The starting design is an antibody Fv modelled against a single-strand DNA-binding protein from Nonomuraea, which it grips mainly through its heavy-chain loops.

Target sequence, possibly one domain of the protein: MDHNDVQLTGKLSGAPEHREMPSGDTQTAWRLVVRRPQPRPRAVVDTIRCVTYDPDVTAFVEGLASGDRMEVSGAIRCRIYGPPHAKVWRYVVEVASATRAPVPAAEAVVTC

Starting design: VH: EVQLVESGGGLVKPGGSLKLSCAASGFSFKYYGMSWVRQTPEKRLEWVAMIRAITGPKYYPDSVKGRFTISRDNAKNTLYLQMSSLRSEDTAMYYCARRKNGGTYDYWGQGTLVTVSS VL: DIQMTQSPASQSASLGESVTITCLASQTNEDYRAWYQQKPGKSPQLLIYAADNLADGVPSRFSGSGSGTKFSFKISSLQAEDFVSYYCQQQEDTPATFGGGTKLEIK

In silico complex, binder last:
Amino acid sequence: MDHNDVQLTGKLSGAPEHREMPSGDTQTAWRLVVRRPQPRPRAVVDTIRCVTYDPDVTAFVEGLASGDRMEVSGAIRCRIYGPPHAKVWRYVVEVASATRAPVPAAEAVVTC
Amino acid sequence: EVQLVESGGGLVKPGGSLKLSCAASGFSFKYYGMSWVRQTPEKRLEWVAMIRAITGPKYYPDSVKGRFTISRDNAKNTLYLQMSSLRSEDTAMYYCARRKNGGTYDYWGQGTLVTVSS
Amino acid sequence: DIQMTQSPASQSASLGESVTITCLASQTNEDYRAWYQQKPGKSPQLLIYAADNLADGVPSRFSGSGSGTKFSFKISSLQAEDFVSYYCQQQEDTPATFGGGTKLEIK
């Protein structure tokens, strides 16, 4: 059996958006900003597109504000668009579960 | 826990009207598609209306199209079915059902009985 | 609309036996298949979704299978509480269609 398992921790960027699918399901999409381990102050981030079709995950993400941290588990998906000579490859993480992530210790050290 | 509680059923004469309600609790109602499914006296299950999540489109089978209207009030966590021009074949137990992704119904209310009789 | 033919309409069996209930769809739609149990005086309860996935809390003696226009539901090692009614369901976008039901009776 092929394996496809993605786990990410990051910050919600912007508001989630909803789209009605022909299947009758609702797709919810958002951006997850994942920081690479880089020396400060030149942080490098990856902005990862996330989608879900699970109403419980949708409700969870809708309960977050931009900048709130979350952990997602799911699978990476690829869709190919366009004519054969000009294909565009689009990747998203299809999220099956999501929870609030704790603030990293480094970000929590502000005592004065 | 998830709860769906139907109300508004009763006895009505042919040609009459009735409005059913379904009070939802224990889940984020706004983000779920919802349906009305009826069970006839012969124990047949028939889908009669669906409304997609949020403020999504409404769908009906030909047997009730133009006579029944599904609606939702997301602020009150309530699903509705307005029935008009009722016929004797509309006699059934009416269930409110929560739509799981992939088109199945994972939670059902206990139902409300509608009897259309002279 | 997809027509659904569920068979048998009733079935007698003894405790500990296995039974199979079948639904035939008029068109192929393989991924949107479900099975429901209904106890007397109660609403239907989801047992199987997406053809072969057990709903939460459903015992492993229940199983679903099938492809194309035929899909099946099996109960292994029948328990006393299993002698109730069962319905298949199929849905593409819309509408949803249900089988006519099977009443399982103790012999």
């Amino acid at each position: 059996m092929d394996h496809n398992d993605v786990q990410l921790t990051g910050k919600l960027s912007g508001a989630p958006e909803h789209r009605e699918m022909p299947s009758g399901d609702t797709q919810t999409a958002w951006r997850l900003v994942v920081r690479r381990p880089q020396p400060r102050p030149r942080a490098v981030v990856d902005t990862i597109r996330c989608v879900t079709y699970d109403p419980d995950v949708t409700a969870f993400v809708e309960g977050l504000a931009s900048g709130d941290r979350m952990e997602v588990s799911g699978a990476i998906r690829c869709r190919i668009y366009g004519p054969p000579h000009a294909k565009v490859w689009r990747y998203v993480v299809e999220v099956a579960s999501a929870t609030r992530a704790p603030v990293p210790a480094a970000e929590a050290v502000v005592t004065c | 826990e998830v709860q769906l509680v139907e109300s508004g059923g009763g006895l009505v004469k042919p040609g009459g009207s009735l409005k059913l309600s379904c009070a939802a609790s224990g889940f984020s109602f706004k983000y779920y598609g919802m349906s009305w499914v009826r069970q006839t006296p012969e124990k047949r299950l028939e889908w009669v209306a669906m409304i997609r999540a949020i403020t999504g489109p409404k769908y009906y089978p030909d047997s009730v199209k133009g006579r029944f209207t599904i609606s939702r009030d997301n602020a009150k966590n309530t699903l509705y079915l307005q029935m008009s021009s009722l016929r004797s074949e509309d006699t059934a137990m009416y269930y409110c059902a929560r739509r799981k992704n992939g088109g199945t119904y994972d939670y059902w209310g206990q139902g409300t009985l509608v009897t259309v009789s002279s | 609309d997809i027509q659904m033919t569920q068979s048998p309409a009733s079935q007698s069996a003894s405790l500990g036996e296995s039974v199979t209930i079948t639904c035939l769809a008029s068109q192929t739609n393989e991924d949107y298949r479900a099975w429901y149990q209904q106890k007397p005086g109660k609403s239907p309860q989801l047992l199987i979704y997406a053809a072969d996935n057990l709903a939460d809390g459903v015992p492993s003696r229940f199983s679903g299978s099938g492809s194309g226009t035929k899909f099946s539901f099996k109960i292994s090692s029948l328990q006393a509480e299993d002698f109730v009614s069962y319905y298949c369901q199929q849905q593409e976008d819309t509408p949803a269609t249900f089988g006519g039901g099977t009443k399982l009776e103790i012999k």

Every structure and every effect on binding here is a computational prediction, not a measurement. Numbering is sequential along each chain, and binder residues are marked heavy or light.

In CDR-H1, heavy Y31 lies against target helix residues T58, A59 and E62, while heavy Y32 rests on target P55 and hydrogen-bonds to D56. In CDR-H2, heavy R52 forms a salt bridge with target E20, contacts G24 and hydrogen-bonds to the M21 backbone; heavy I54 meets target H18. In CDR-H3, heavy R99 hydrogen-bonds to the backbone of target S23 and G24 and pairs with D25. Heavy N101 leans on target Y53, and the heavy G102 backbone hydrogen-bonds to target D25.

For heavy R99->V, the model expects binding to fall. Valine is short and uncharged, so it cannot reproduce arginine's hydrogen bonds to target S23 and G24 or its salt bridge with D25. That loss is the likely cause, although the variant cannot be placed reliably. The starting design remains the current lead.

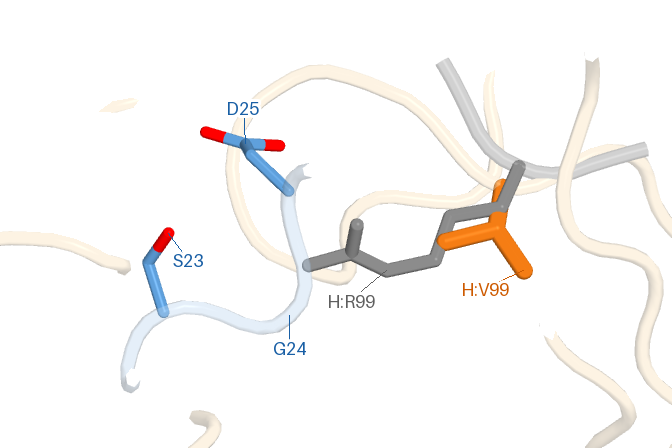
Heavy R99->V beside target S23, G24 and D25, with the old side chain gray, the new one orange and target residues blue. Each close-up shows one of several predicted models, with close polar atoms joined by dashes; some don't hold up in repeat predictions, and the text doesn't count them.

Heavy Y31->L is predicted to reduce binding. Tyrosine spreads its ring across target T58, A59 and E62, and a smaller, branched leucine may cover this helix surface less well. Where the leucine would sit is uncertain, and the swap is dropped.

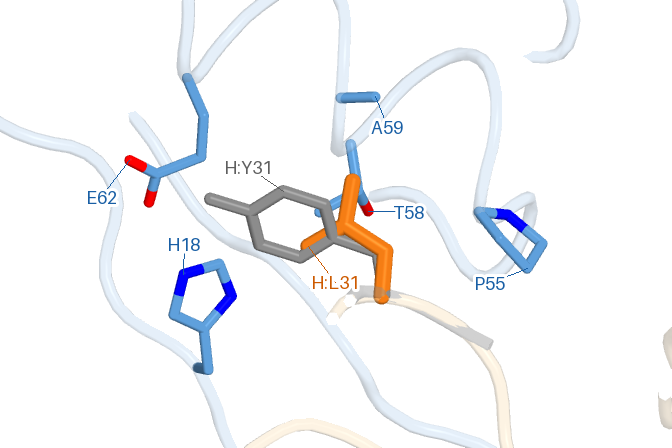
Heavy Y31->L, laid onto the earlier design's pose, with target H18, P55, T58, A59 and E62.

Under heavy Y31->A, heavy G102->R and light D93->M, the interface is expected to weaken. Alanine removes the ring from the target helix, arginine adds bulk where the glycine backbone bonds to target D25, and methionine replaces an aspartate that only grazes target P22 and S23. No dependable structure emerges, and the effects cannot be separated. None is kept.

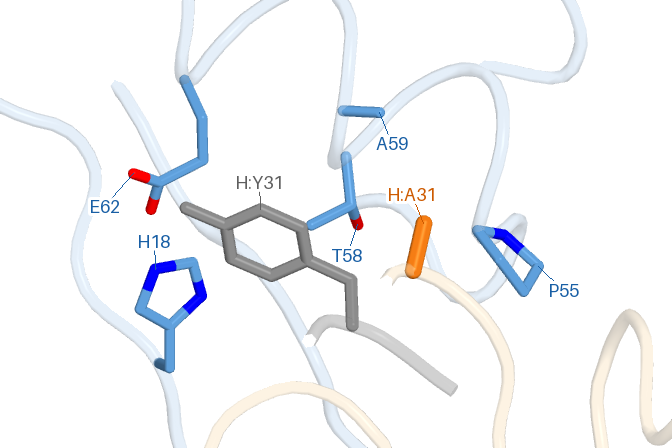
Heavy Y31->A with target H18, P55, T58, A59 and E62.

With heavy Y32->R and heavy R52->Y, the model expects binding to decline. The first swap replaces the ring that meets target P55 and hydrogen-bonds to D56; the second removes the charge paired with target E20. The binding geometry is unresolved and either swap could be responsible. The current lead stands.

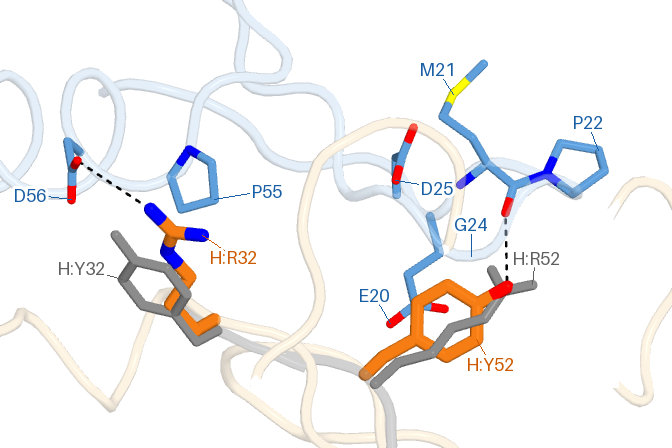
Heavy R52->Y and Y32->R with target E20, M21, G24, D25, P55 and D56.

The predicted call for heavy Y31->E with heavy R52->Q is a large reduction in binding. Glutamate puts a negative charge where tyrosine lay against target E62, and glutamine cannot keep the salt bridge to target E20. Poorer charge matching is plausible, though no trustworthy pose supports it. Both swaps are discarded.

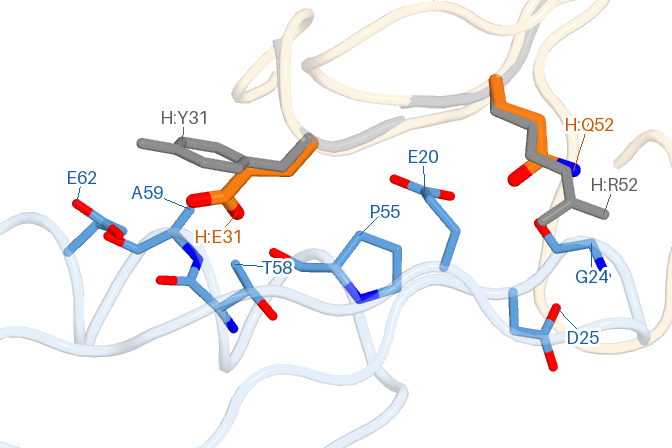
Heavy R52->Q and Y31->E, laid onto the earlier design's pose, with target E20, G24, T58, A59 and E62.

Under heavy Y32->L and heavy G102->D, the modelled interface becomes much weaker. Leucine lacks the hydroxyl to bond with target D56, while aspartate brings an acid close to target D25 and may restrict a backbone that glycine leaves flexible. The model finds no convincing placement, so both explanations are inferences, and the current lead is unchanged.

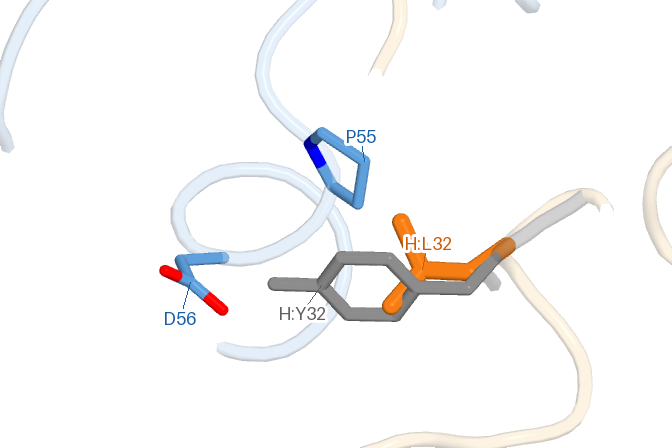
Heavy Y32->L, laid onto the earlier design's pose, with target P55 and D56.

For heavy Y31->F with heavy R52->E, the model expects binding to fall sharply. Phenylalanine retains a ring for the target helix, whereas glutamate reverses the charge facing target E20. Repulsion is the more obvious suspect, but the pose is uncertain and the missing tyrosine hydroxyl could also matter. The pair is dropped.

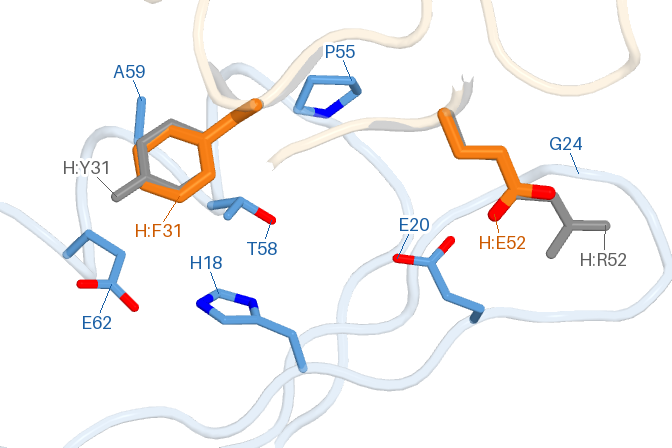
Heavy Y31->F and R52->E, laid onto the earlier design's pose, with target E20, G24, T58, A59 and E62.

Heavy S28->P with heavy N101->R is predicted to enhance binding. Serine only brushes target A59, whereas proline settles its nonpolar ring against it. Arginine keeps asparagine's contact with target Y53 and is long enough to add a salt bridge to target E94. Either change could supply the gain, and both are carried forward in the current lead.

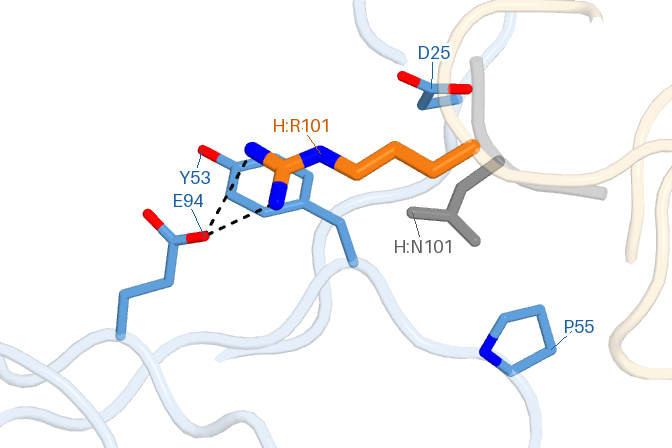
Heavy N101->R with target D25, Y53, P55 and E94.

Under heavy Y32->L and heavy R99->M, the interface is expected to be much weaker than the current lead's. The tyrosine contacts target P55 and hydrogen-bonds to D56, and the arginine makes polar contacts with target S23, G24 and D25. Two nonpolar replacements probably cannot sustain these bonds, although their positions remain undetermined. Neither is retained.

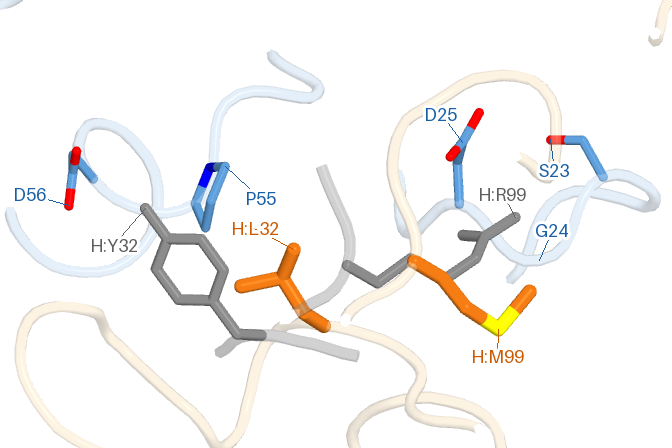
Heavy R99->M and Y32->L with target S23, G24, D25, P55 and D56.

For heavy R52->Y alone, the model expects binding to rise substantially. Tyrosine preserves the contacts with target E20 and G24 and the hydrogen bond to the M21 backbone, and also lies against D25. The salt bridge to target E20 disappears, and heavy R99 loses both its salt bridge to target D25 and its hydrogen bond to G24. The ring's fit against these strands seems to outweigh those losses, and the swap joins the current lead. This casts suspicion on heavy Y32->R in the earlier pairing, though the background differed.

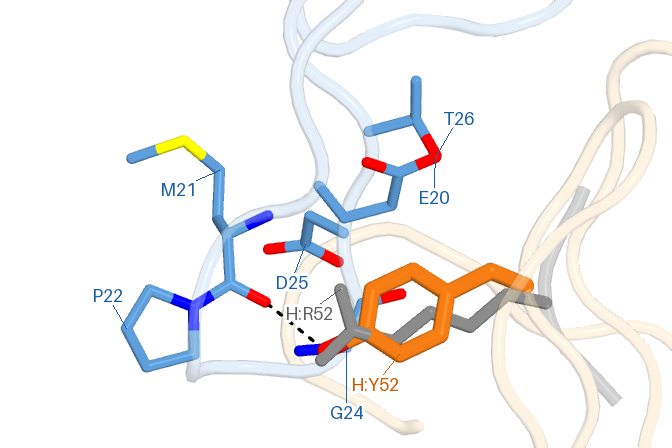
Heavy R52->Y with target E20, M21, P22, G24, D25 and T26.

The predicted call for heavy K100->Y is reduced binding. Lysine merely skims target D25, while tyrosine hydrogen-bonds to target D54 and rests against D54 and P55. These added contacts do not explain the decline; losing a positive charge near an acidic surface is one possibility. The lysine stays.

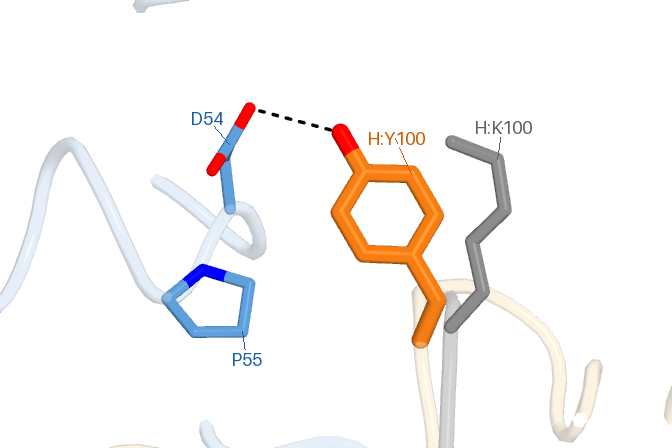
Heavy K100->Y with target D54 and P55.

Under heavy Y31->L, now made in the current lead, the computed interface becomes much weaker. Here the tyrosine spans target P55, T58, A59 and E62, and without it the model again cannot settle on a pose. Losses in two backgrounds suggest that hydrophobicity alone is not enough at this position, so tyrosine is retained.

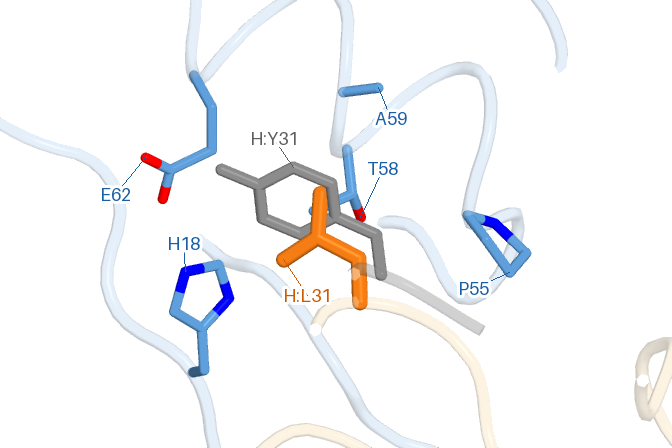
Heavy Y31->L with target H18, P55, T58, A59 and E62.

For heavy G33->A, heavy T55->S and light D93->G, the model expects binding to rise. Alanine gains a faint contact with target G24, and serine, like the threonine before it, has no lasting target contact. Light G93 grazes target P22 and S23, where aspartate grazed only P22. Meanwhile, heavy R99 regains its hydrogen bond to the target G24 backbone, and heavy Y52 no longer rests on target D25. A subtle reseating of the loops may be responsible, but no single swap can be credited. All three enter the current lead.

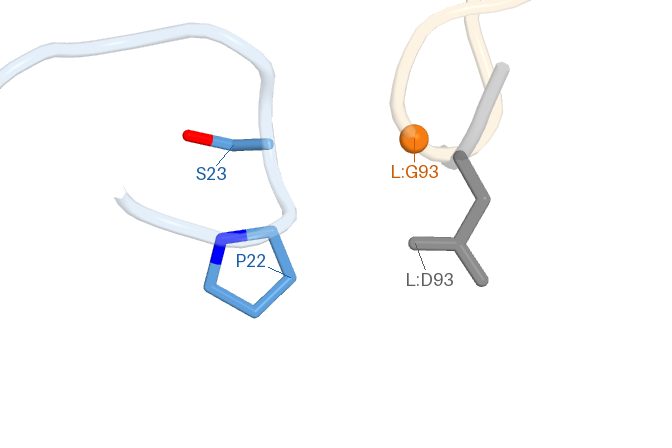
Light D93->G with target P22 and S23.

Heavy Y52->L with heavy I54->L is predicted to reduce binding greatly. Heavy L52 still contacts target E20 and G24 but loses tyrosine's hydrogen bonds to the M21 and G24 backbone, and heavy M50 no longer presses on target G24. Heavy L54 meets target H18 as isoleucine does. The contacts therefore point toward heavy position 52, and the variant is set aside.

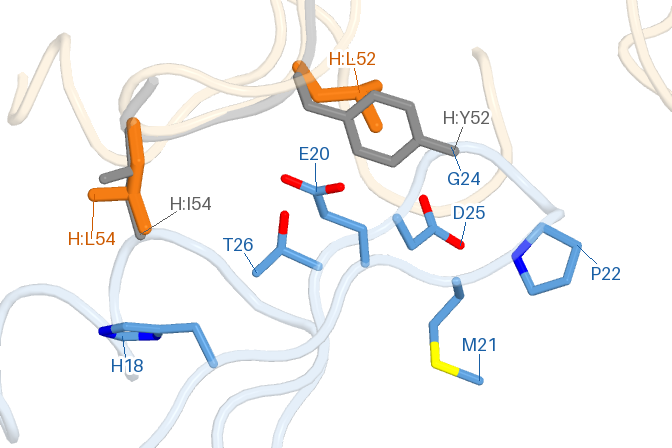
Heavy Y52->L and I54->L with target H18, E20, M21, G24 and D25.

Under heavy I54->L and light T94->L, the predicted interface is neither clearly stronger nor weaker. Heavy L54 maintains the contact with target H18, while light position 94 stays peripheral, brushing target P22 and S23 instead of P22 and G24. This apparent tolerance supports heavy Y52->L as the main cause of the preceding loss. Neither swap is adopted.

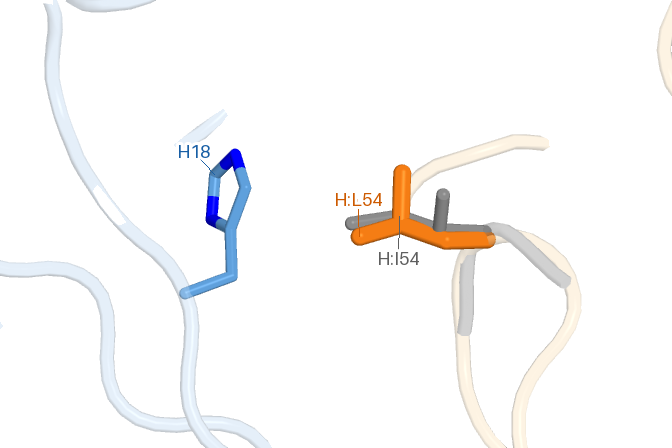
Heavy I54->L with target H18.

The best design overall carries heavy S28->P, G33->A, R52->Y, T55->S and N101->R, together with light D93->G. Its interface is modelled with confidence, and its predicted binding is far better than that of the starting design.

Final design: VH: EVQLVESGGGLVKPGGSLKLSCAASGFPFKYYAMSWVRQTPEKRLEWVAMIYAISGPKYYPDSVKGRFTISRDNAKNTLYLQMSSLRSEDTAMYYCARRKRGGTYDYWGQGTLVTVSS VL: DIQMTQSPASQSASLGESVTITCLASQTNEDYRAWYQQKPGKSPQLLIYAADNLADGVPSRFSGSGSGTKFSFKISSLQAEDFVSYYCQQQEGTPATFGGGTKLEIK

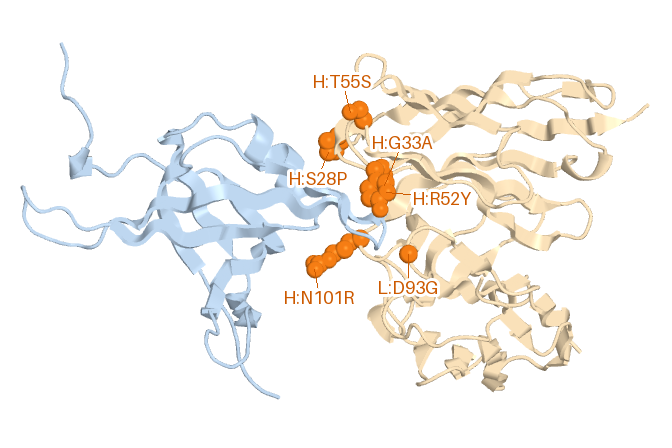
The whole final complex, with the target pale blue, the binder pale orange and side chains that differ from the start as orange spheres.

The predictions favor a binder that covers the target helix with aromatic rings and hydrogen-bonds to the target backbone from M21 to G24. On the helix, they favor tyrosines at heavy 31 and 32, with heavy P28 against target A59. At heavy 52, they prefer tyrosine, which combines a broad ring with a hydrogen-bond donor and gives the only gain traced to a single swap. Heavy 99 is best served by arginine, whose long side chain bonds to target S23 and G24, with light Q91 also bonding to S23. Heavy M50 and P57 add packing against target G24 and E20, respectively.

Around this core, the favored arrangement has heavy R101 reaching target Y53 and E94, heavy G102 offering its backbone to target D25, and isoleucine or leucine at heavy 54 against target H18. Small residues at heavy 33, heavy 55 and light 93 are favored as a group. The predictions argue against aliphatic replacements for the interface tyrosines or heavy R99, and against tyrosine at heavy 100 despite its extra contacts. They also disfavor new acidic side chains facing this acidic surface, although those appear only alongside other swaps.